# Exploring a nanobody interface on a Chlamydiota phasin domain

The nanobody covers a mostly helical surface of a phasin domain-containing protein from Chlamydiota, together with the protein's proline-rich N-terminal loop. The helices present a hydrophobic patch bordered by glutamate, glutamine and lysine side chains.

Target sequence: MEPVNPNQPPSYNQEFNQSVELFAKSFQGYQEAGFDAQKRQYEKVMNESLTIMKQAAGAMVNSHLQNLRNQLSDDLGKYMQHPDASTKAKIQEDINQLRNSSH

Starting nanobody: DVQLVESGGGLVQPGGSLRLSCAASESILGILRLAWYRQGPGEQRELVAVIYAPILIRYADSVKGRFTISRDNAKNMVYLLMSNLRPEDTAVYYCNRTIAGPWGQGTQVTVSS

Residues are numbered sequentially along each chain, without an antibody numbering scheme. All structures and changes in binding come from computation, and none is measured.

In the starting model, the binder's CDR2 lies over the patch formed by target Leu22, Tyr42 and Val45. CDR1 and CDR3 converge on target Glu15, while the framework meets the N-terminal loop. Each trial modifies the working design, meaning the best design so far, and is compared with it.

## Trial 1: A53L/T98D

A53L/T98D, spanning CDR2 and CDR3, is computed to be unfavorable. Binder Ala53 has no steady partner beforehand, and Thr98 only grazes target Glu48 and Gln55. The variant cannot be placed reliably on the target. An aspartate near Glu48 could be repelled, but this trial does not separate the replacements. Neither is kept.

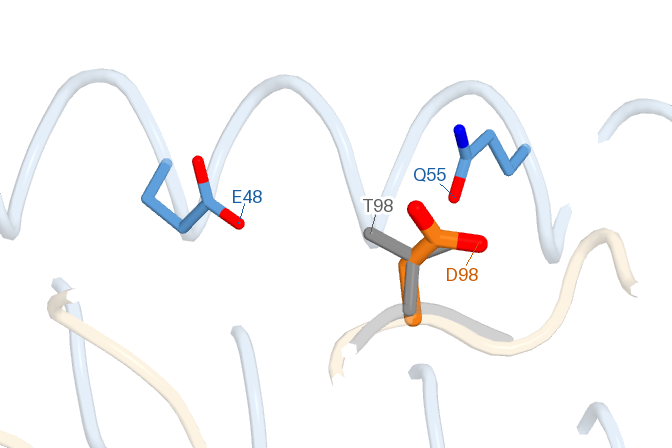
T98D beside target Glu48 and Gln55, with the old side chain in gray, the new one in orange and target residues in blue. Throughout, dashed lines are the polar contacts of just the one model drawn; the text follows the consensus of the predictions, so the two can differ.

## Trial 2: L56I

The CDR2 replacement L56I is predicted to be deleterious. Binder Leu56 rests against target Leu22, Lys25 and Val45, whereas the isoleucine variant has no dependable binding geometry. Isoleucine is similarly hydrophobic but branches closer to the backbone, which suggests that shape matters here. Leucine stays.

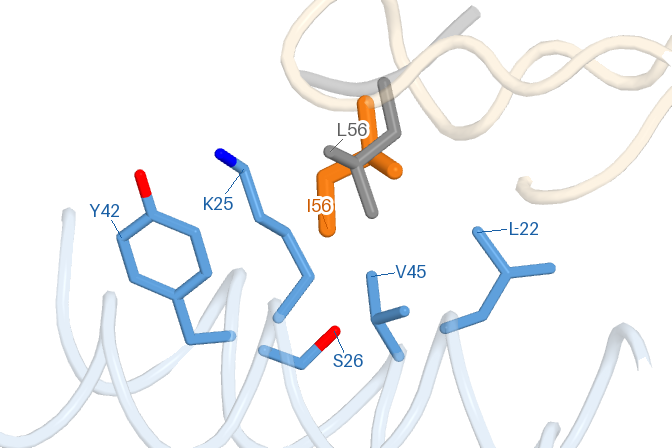
L56I among target Leu22, Lys25, Ser26, Tyr42 and Val45.

## Trial 3: T98D

On its own, T98D is computed to be unfavorable. The light contact of binder Thr98 with target Glu48 and Gln55 gives way to an uncertain placement of the nanobody. Aspartate is thus enough to cause a predicted loss, plausibly by bringing negative charge toward an acidic surface. The working design retains threonine.

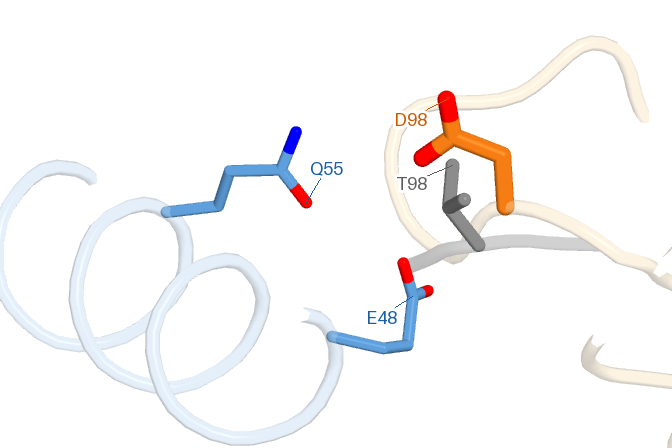
T98D near target Glu48 and Gln55.

## Trial 4: L32Y/Y52H/I99K

L32Y/Y52H/I99K alters every CDR and is predicted to be deleterious. Originally, binder Leu32 lies on target Lys44, Val45 and Glu48, binder Tyr52 on target Leu22, Val45 and Glu48, and binder Ile99 on target Pro10, Tyr12 and Glu15. The new contacts are too uncertain to describe. More polar side chains may spoil this packing, though no single replacement can be blamed, and all are dropped.

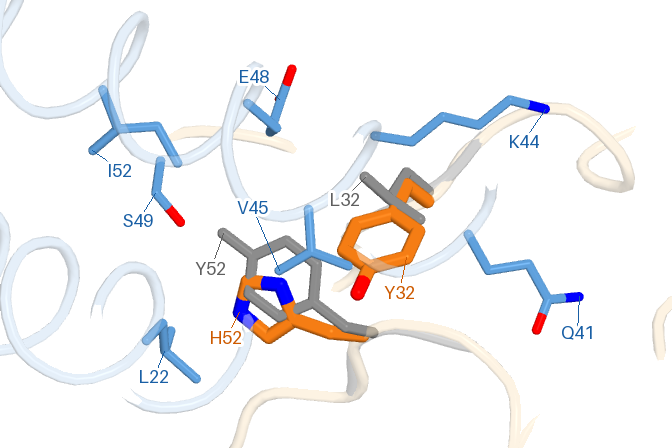
L32Y and Y52H, with the variant overlaid on the earlier design's pose, near target Leu22, Lys44, Val45 and Glu48.

## Trial 5: A53L/I55L

The CDR2 pair A53L/I55L is computed to be unfavorable and is set aside. Binder Ile55 sits against target Tyr42 and Val45, while binder Ala53 makes no lasting contact. With leucine at both positions, no trustworthy complex emerges, so the contacts leave the loss unexplained.

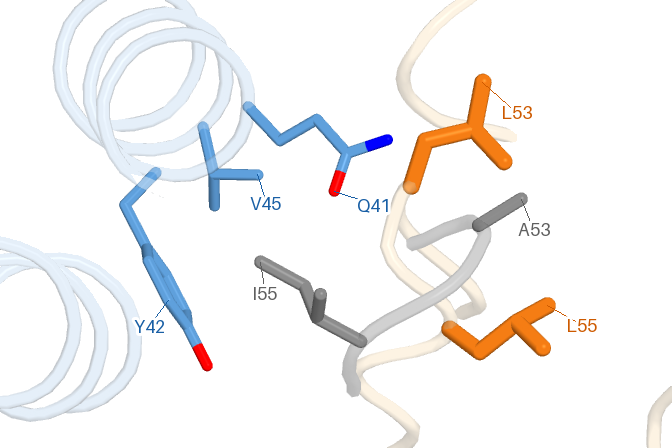
I55L and A53L beside target Gln41, Tyr42 and Val45.

## Trial 6: I55V/L56F/I99V

Together, I55V/L56F/I99V are predicted to be deleterious. The valines shorten binder side chains that reach target Tyr42 and Val45 from CDR2, and target Pro10, Tyr12 and Glu15 from CDR3. Phenylalanine puts a rigid ring where binder Leu56 meets the hydrophobic patch. Lost packing or crowding could be responsible, but the variant's position is unresolved. Nothing carries forward.

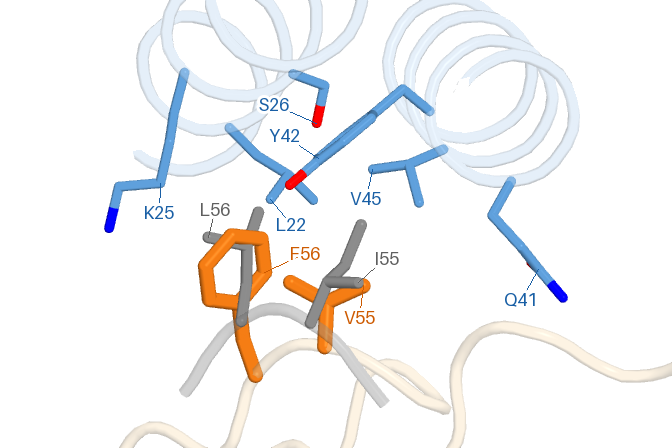
L56F and I55V with target Leu22, Lys25, Tyr42 and Val45.

## Trial 7: P54G/R58K

The effect of P54G/R58K in CDR2 is computed to be unfavorable. Binder Pro54 touches target Gln41, and binder Arg58 leans on target Leu22. The variant settles into no convincing arrangement. Glycine may loosen the loop, or lysine may substitute poorly for arginine. The working design is unchanged.

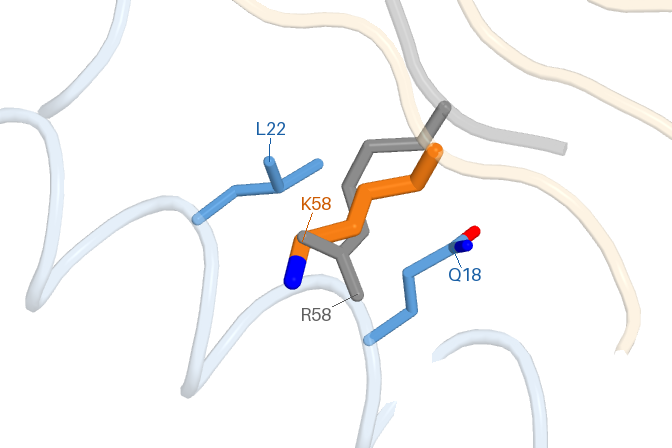
R58K next to target Gln18 and Leu22.

## Trial 8: R33K

R33K, in CDR1, is predicted to be deleterious. Binder Arg33 forms a salt bridge with target Glu15 and lies against target Glu48 and Ile52. Lysine preserves the charge, yet the complex is no longer modelled reliably. The reach and broad hydrogen-bonding head of arginine probably matter, and it remains in place.

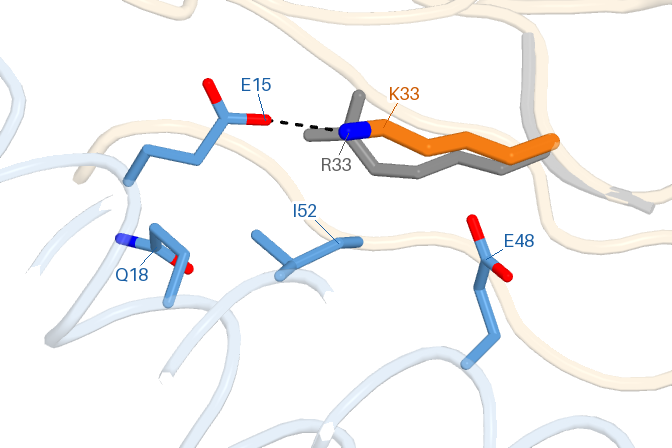
R33K among target Glu15, Gln18, Glu48 and Ile52.

## Trial 9: A53L/I55M/R58Y

The CDR2 combination A53L/I55M/R58Y is computed to be strongly favorable and becomes the working design. Where binder Arg58 meets only target Leu22, Tyr58 spreads across target Gln18, Glu21 and Leu22. Binder Leu53 brushes target Gln41 and Val45, and binder Met55 keeps just a glancing contact with target Tyr42.

In the framework, binder Pro41 now reaches target Met1, and binder Gln44 contacts target Gln8 and hydrogen-bonds to the backbone of target Pro9. The nanobody may be seated better as a whole, but the gain cannot be assigned to one replacement.

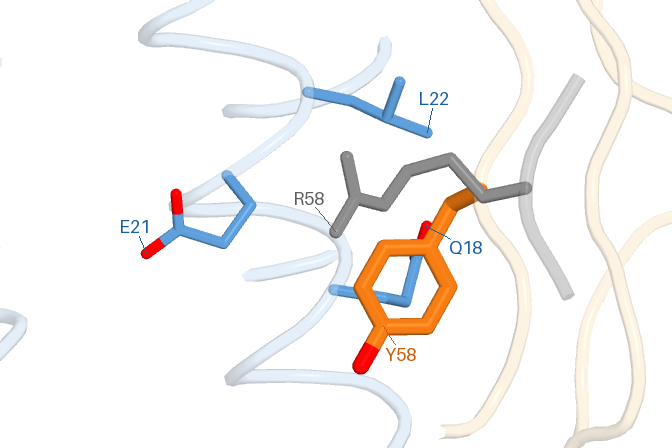
R58Y beside target Gln18, Glu21 and Leu22.

## Trial 10: L56Y

L56Y is predicted to be strongly deleterious. In the working design, binder Leu56 nestles among target Lys25, Ser26, Tyr42 and Val45. Tyrosine leaves the binding mode undefined, perhaps because its ring is too large for that space. Leucine is retained.

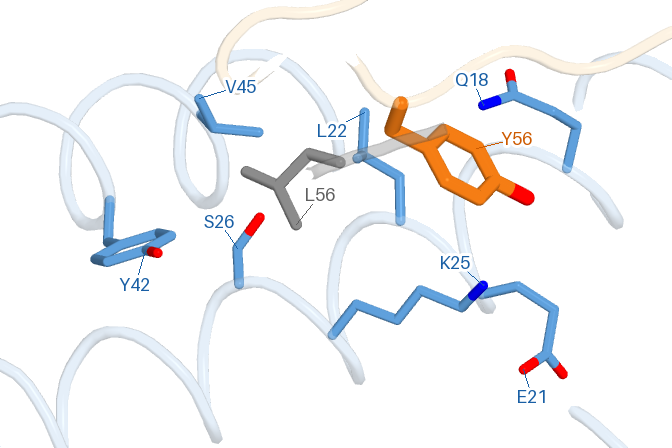
L56Y with target Leu22, Lys25, Ser26, Tyr42 and Val45.

## Trial 11: L56Y/A100L

Pairing L56Y with the CDR3 replacement A100L is computed to be highly unfavorable. Binder Tyr56 contacts target Leu22 and Lys25, giving up leucine's contacts with target Ser26, Tyr42 and Val45. Binder Val50 and Tyr52 lose target Leu22 and Val45, respectively, and binder Gln44 loses its hydrogen bond to target Pro9.

Binder Leu100 meets target Tyr12 and Gln55, where alanine only skims Tyr12, and binder Ile99 also gains packing. These additions apparently cannot offset disruption at the hydrophobic patch. Both replacements are discarded.

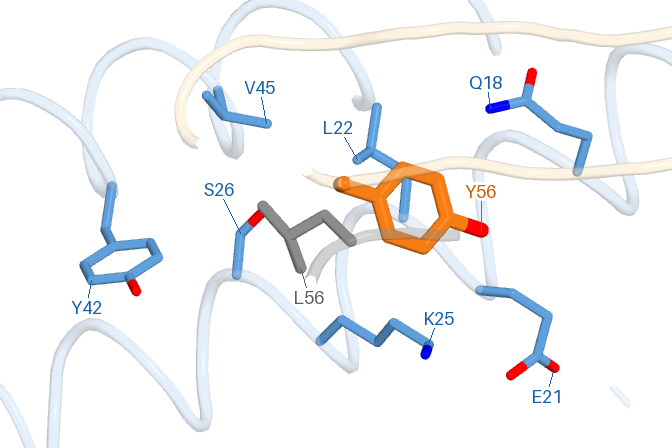
L56Y near target Leu22, Lys25, Ser26, Tyr42 and Val45.

## Trial 12: Y58G

Y58G removes a CDR2 side chain and is predicted to be beneficial. The ring's packing against target Gln18, Glu21 and Leu22 shrinks to a faint touch on Gln18 and Leu22. However, the backbone of binder Tyr59 gains a hydrogen bond to target Gln18, and binder Leu47 and Leu53 settle against target Gln14 and Gln41, respectively.

Glycine may give the neighboring backbone room or freedom to approach the helix. That seems to outweigh lost contacts of binder Val50 with target Gln18 and binder Ile99 with target Ser11. Gly58 joins the working design.

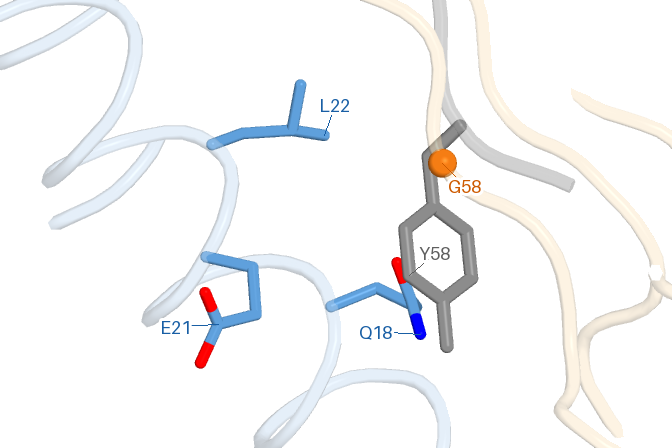
Y58G beside target Gln18, Glu21 and Leu22.

## Trial 13: L56Y

With binder Gly58 in place, L56Y is computed to be strongly unfavorable. Leucine's fit against target Lys25, Tyr42 and Val45 gives way to a complex with no reliable orientation. Removing the nearby ring evidently does not make tyrosine acceptable at position 56, and leucine stays.

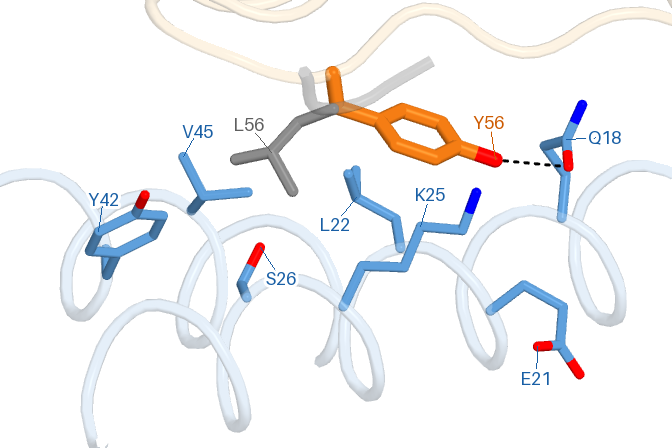
L56Y among target Leu22, Lys25, Tyr42 and Val45.

## Trial 14: L53N/I57V

In CDR2, L53N/I57V is predicted to be beneficial, and both replacements carry forward. Binder Asn53 has no steady target contact, relinquishing leucine's packing against target Gln41. Binder Val57 keeps the backbone hydrogen bond that isoleucine makes to target Lys25.

Farther away, binder Gln44 gains a hydrogen bond to the backbone of target Pro10, and contact with target Met1 passes from binder Pro41 to Thr110. Asparagine may suit a position facing solvent, but the local contacts do not explain the gain, and neither replacement is tested alone.

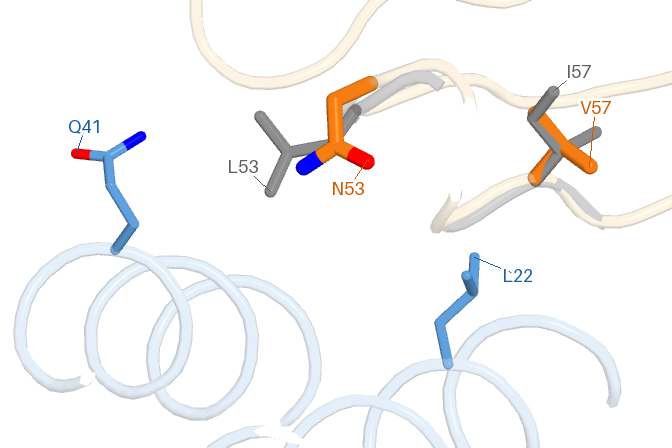
I57V and L53N with target Leu22 and Gln41.

## Trial 15: G58Y

Restoring tyrosine through G58Y is computed to be unfavorable. The ring again covers target Gln18, Glu21 and Leu22, and binder Val50 regains target Gln18. Binder Leu47 gains a backbone hydrogen bond to target Gln14 but loses packing with target Glu15, while binder Gln44 loses its bond to target Pro10 and its contact with target Ser11. As in trial 12, extra local packing appears to come at a cost to the overall fit. Glycine is kept.

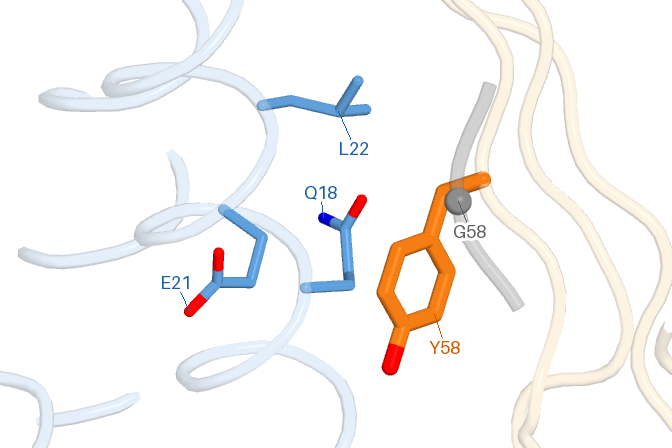
G58Y next to target Gln18, Glu21 and Leu22.

## Trial 16: Y59H

The CDR2 replacement Y59H is predicted to be roughly neutral. Either residue hydrogen-bonds to target Gln18 through its backbone, which probably explains the tolerance. The bond from binder Gln44 to target Pro10 disappears without an evident penalty. The working design keeps Tyr59.

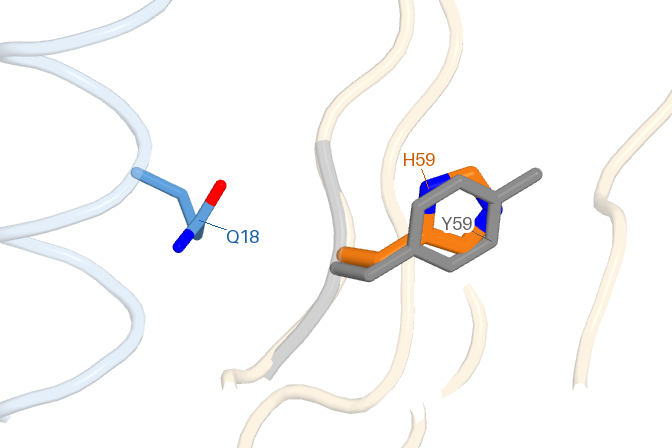
Y59H beside target Gln18.

## Trial 17: V50P

V50P, at the base of CDR2, is predicted to be severely deleterious and is rejected. Binder Val50 presses on target Leu22, whereas proline only grazes target Gln18 and Leu22. Binder Ala60, Thr98 and Thr110 also lose target Gln14, Ile52 and Met1, respectively. Proline restricts the backbone and lacks an amide hydrogen, so it may distort the strand and shift distant contacts.

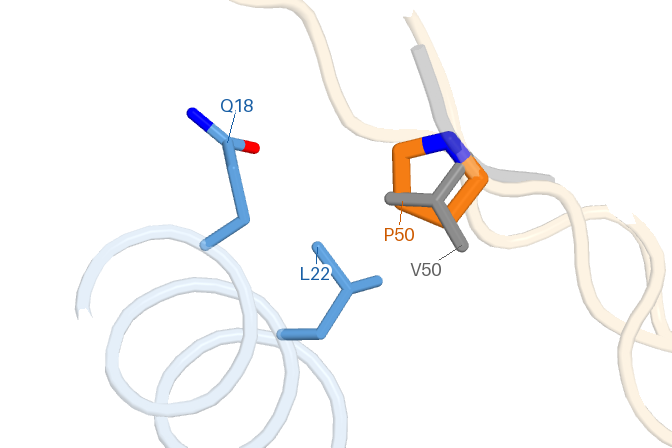
V50P near target Gln18 and Leu22.

## The resulting design and what the target wants

The best design overall comes from trial 14. It carries A53N/I55M/I57V/R58G relative to the start, is computed to be far more favorable, and has a confidently predicted interface.

Final nanobody: DVQLVESGGGLVQPGGSLRLSCAASESILGILRLAWYRQGPGEQRELVAVIYNPMLVGYADSVKGRFTISRDNAKNMVYLLMSNLRPEDTAVYYCNRTIAGPWGQGTQVTVSS

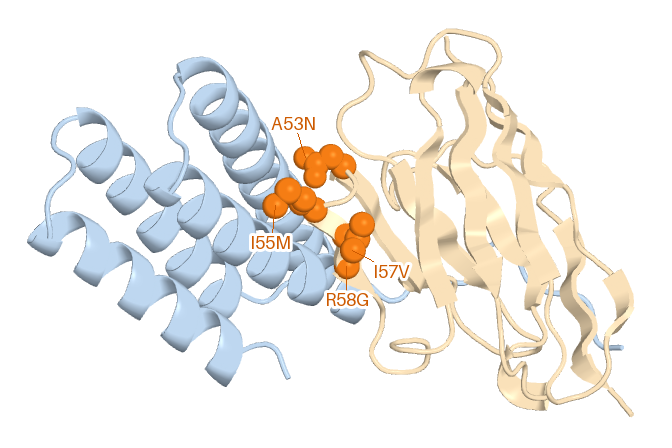
The whole final complex, with the target in pale blue, the binder in pale orange and side chains that differ from the start as orange spheres.

The predictions favor closely fitted hydrophobic coverage of target Leu22, Tyr42 and Val45, supplied by binder Leu32, Val50, Tyr52 and Leu56. The evidence is clearest for leucine at position 56 and for valine over proline at 50, since positions 32 and 52 change only in combination. Around target Glu15, the favored model uses a salt bridge from binder Arg33, a hydrogen bond from binder Tyr37 and packing from binder Ile99.

Backbone interactions also carry the modelled interface. The main chain at binder positions 57 and 59 bonds to target Lys25 and Gln18, and glycine is favored over tyrosine between them. Binder Gln39, Gln44 and Arg45 hydrogen-bond to the backbone of the target's N-terminal loop, although no trial varies them.

In the binder, the predictions argue against isoleucine or tyrosine at 56, proline at 50, lysine at 33 and aspartate at 98. They favor side chains that let the whole surface fit together, even when that means giving up a local contact.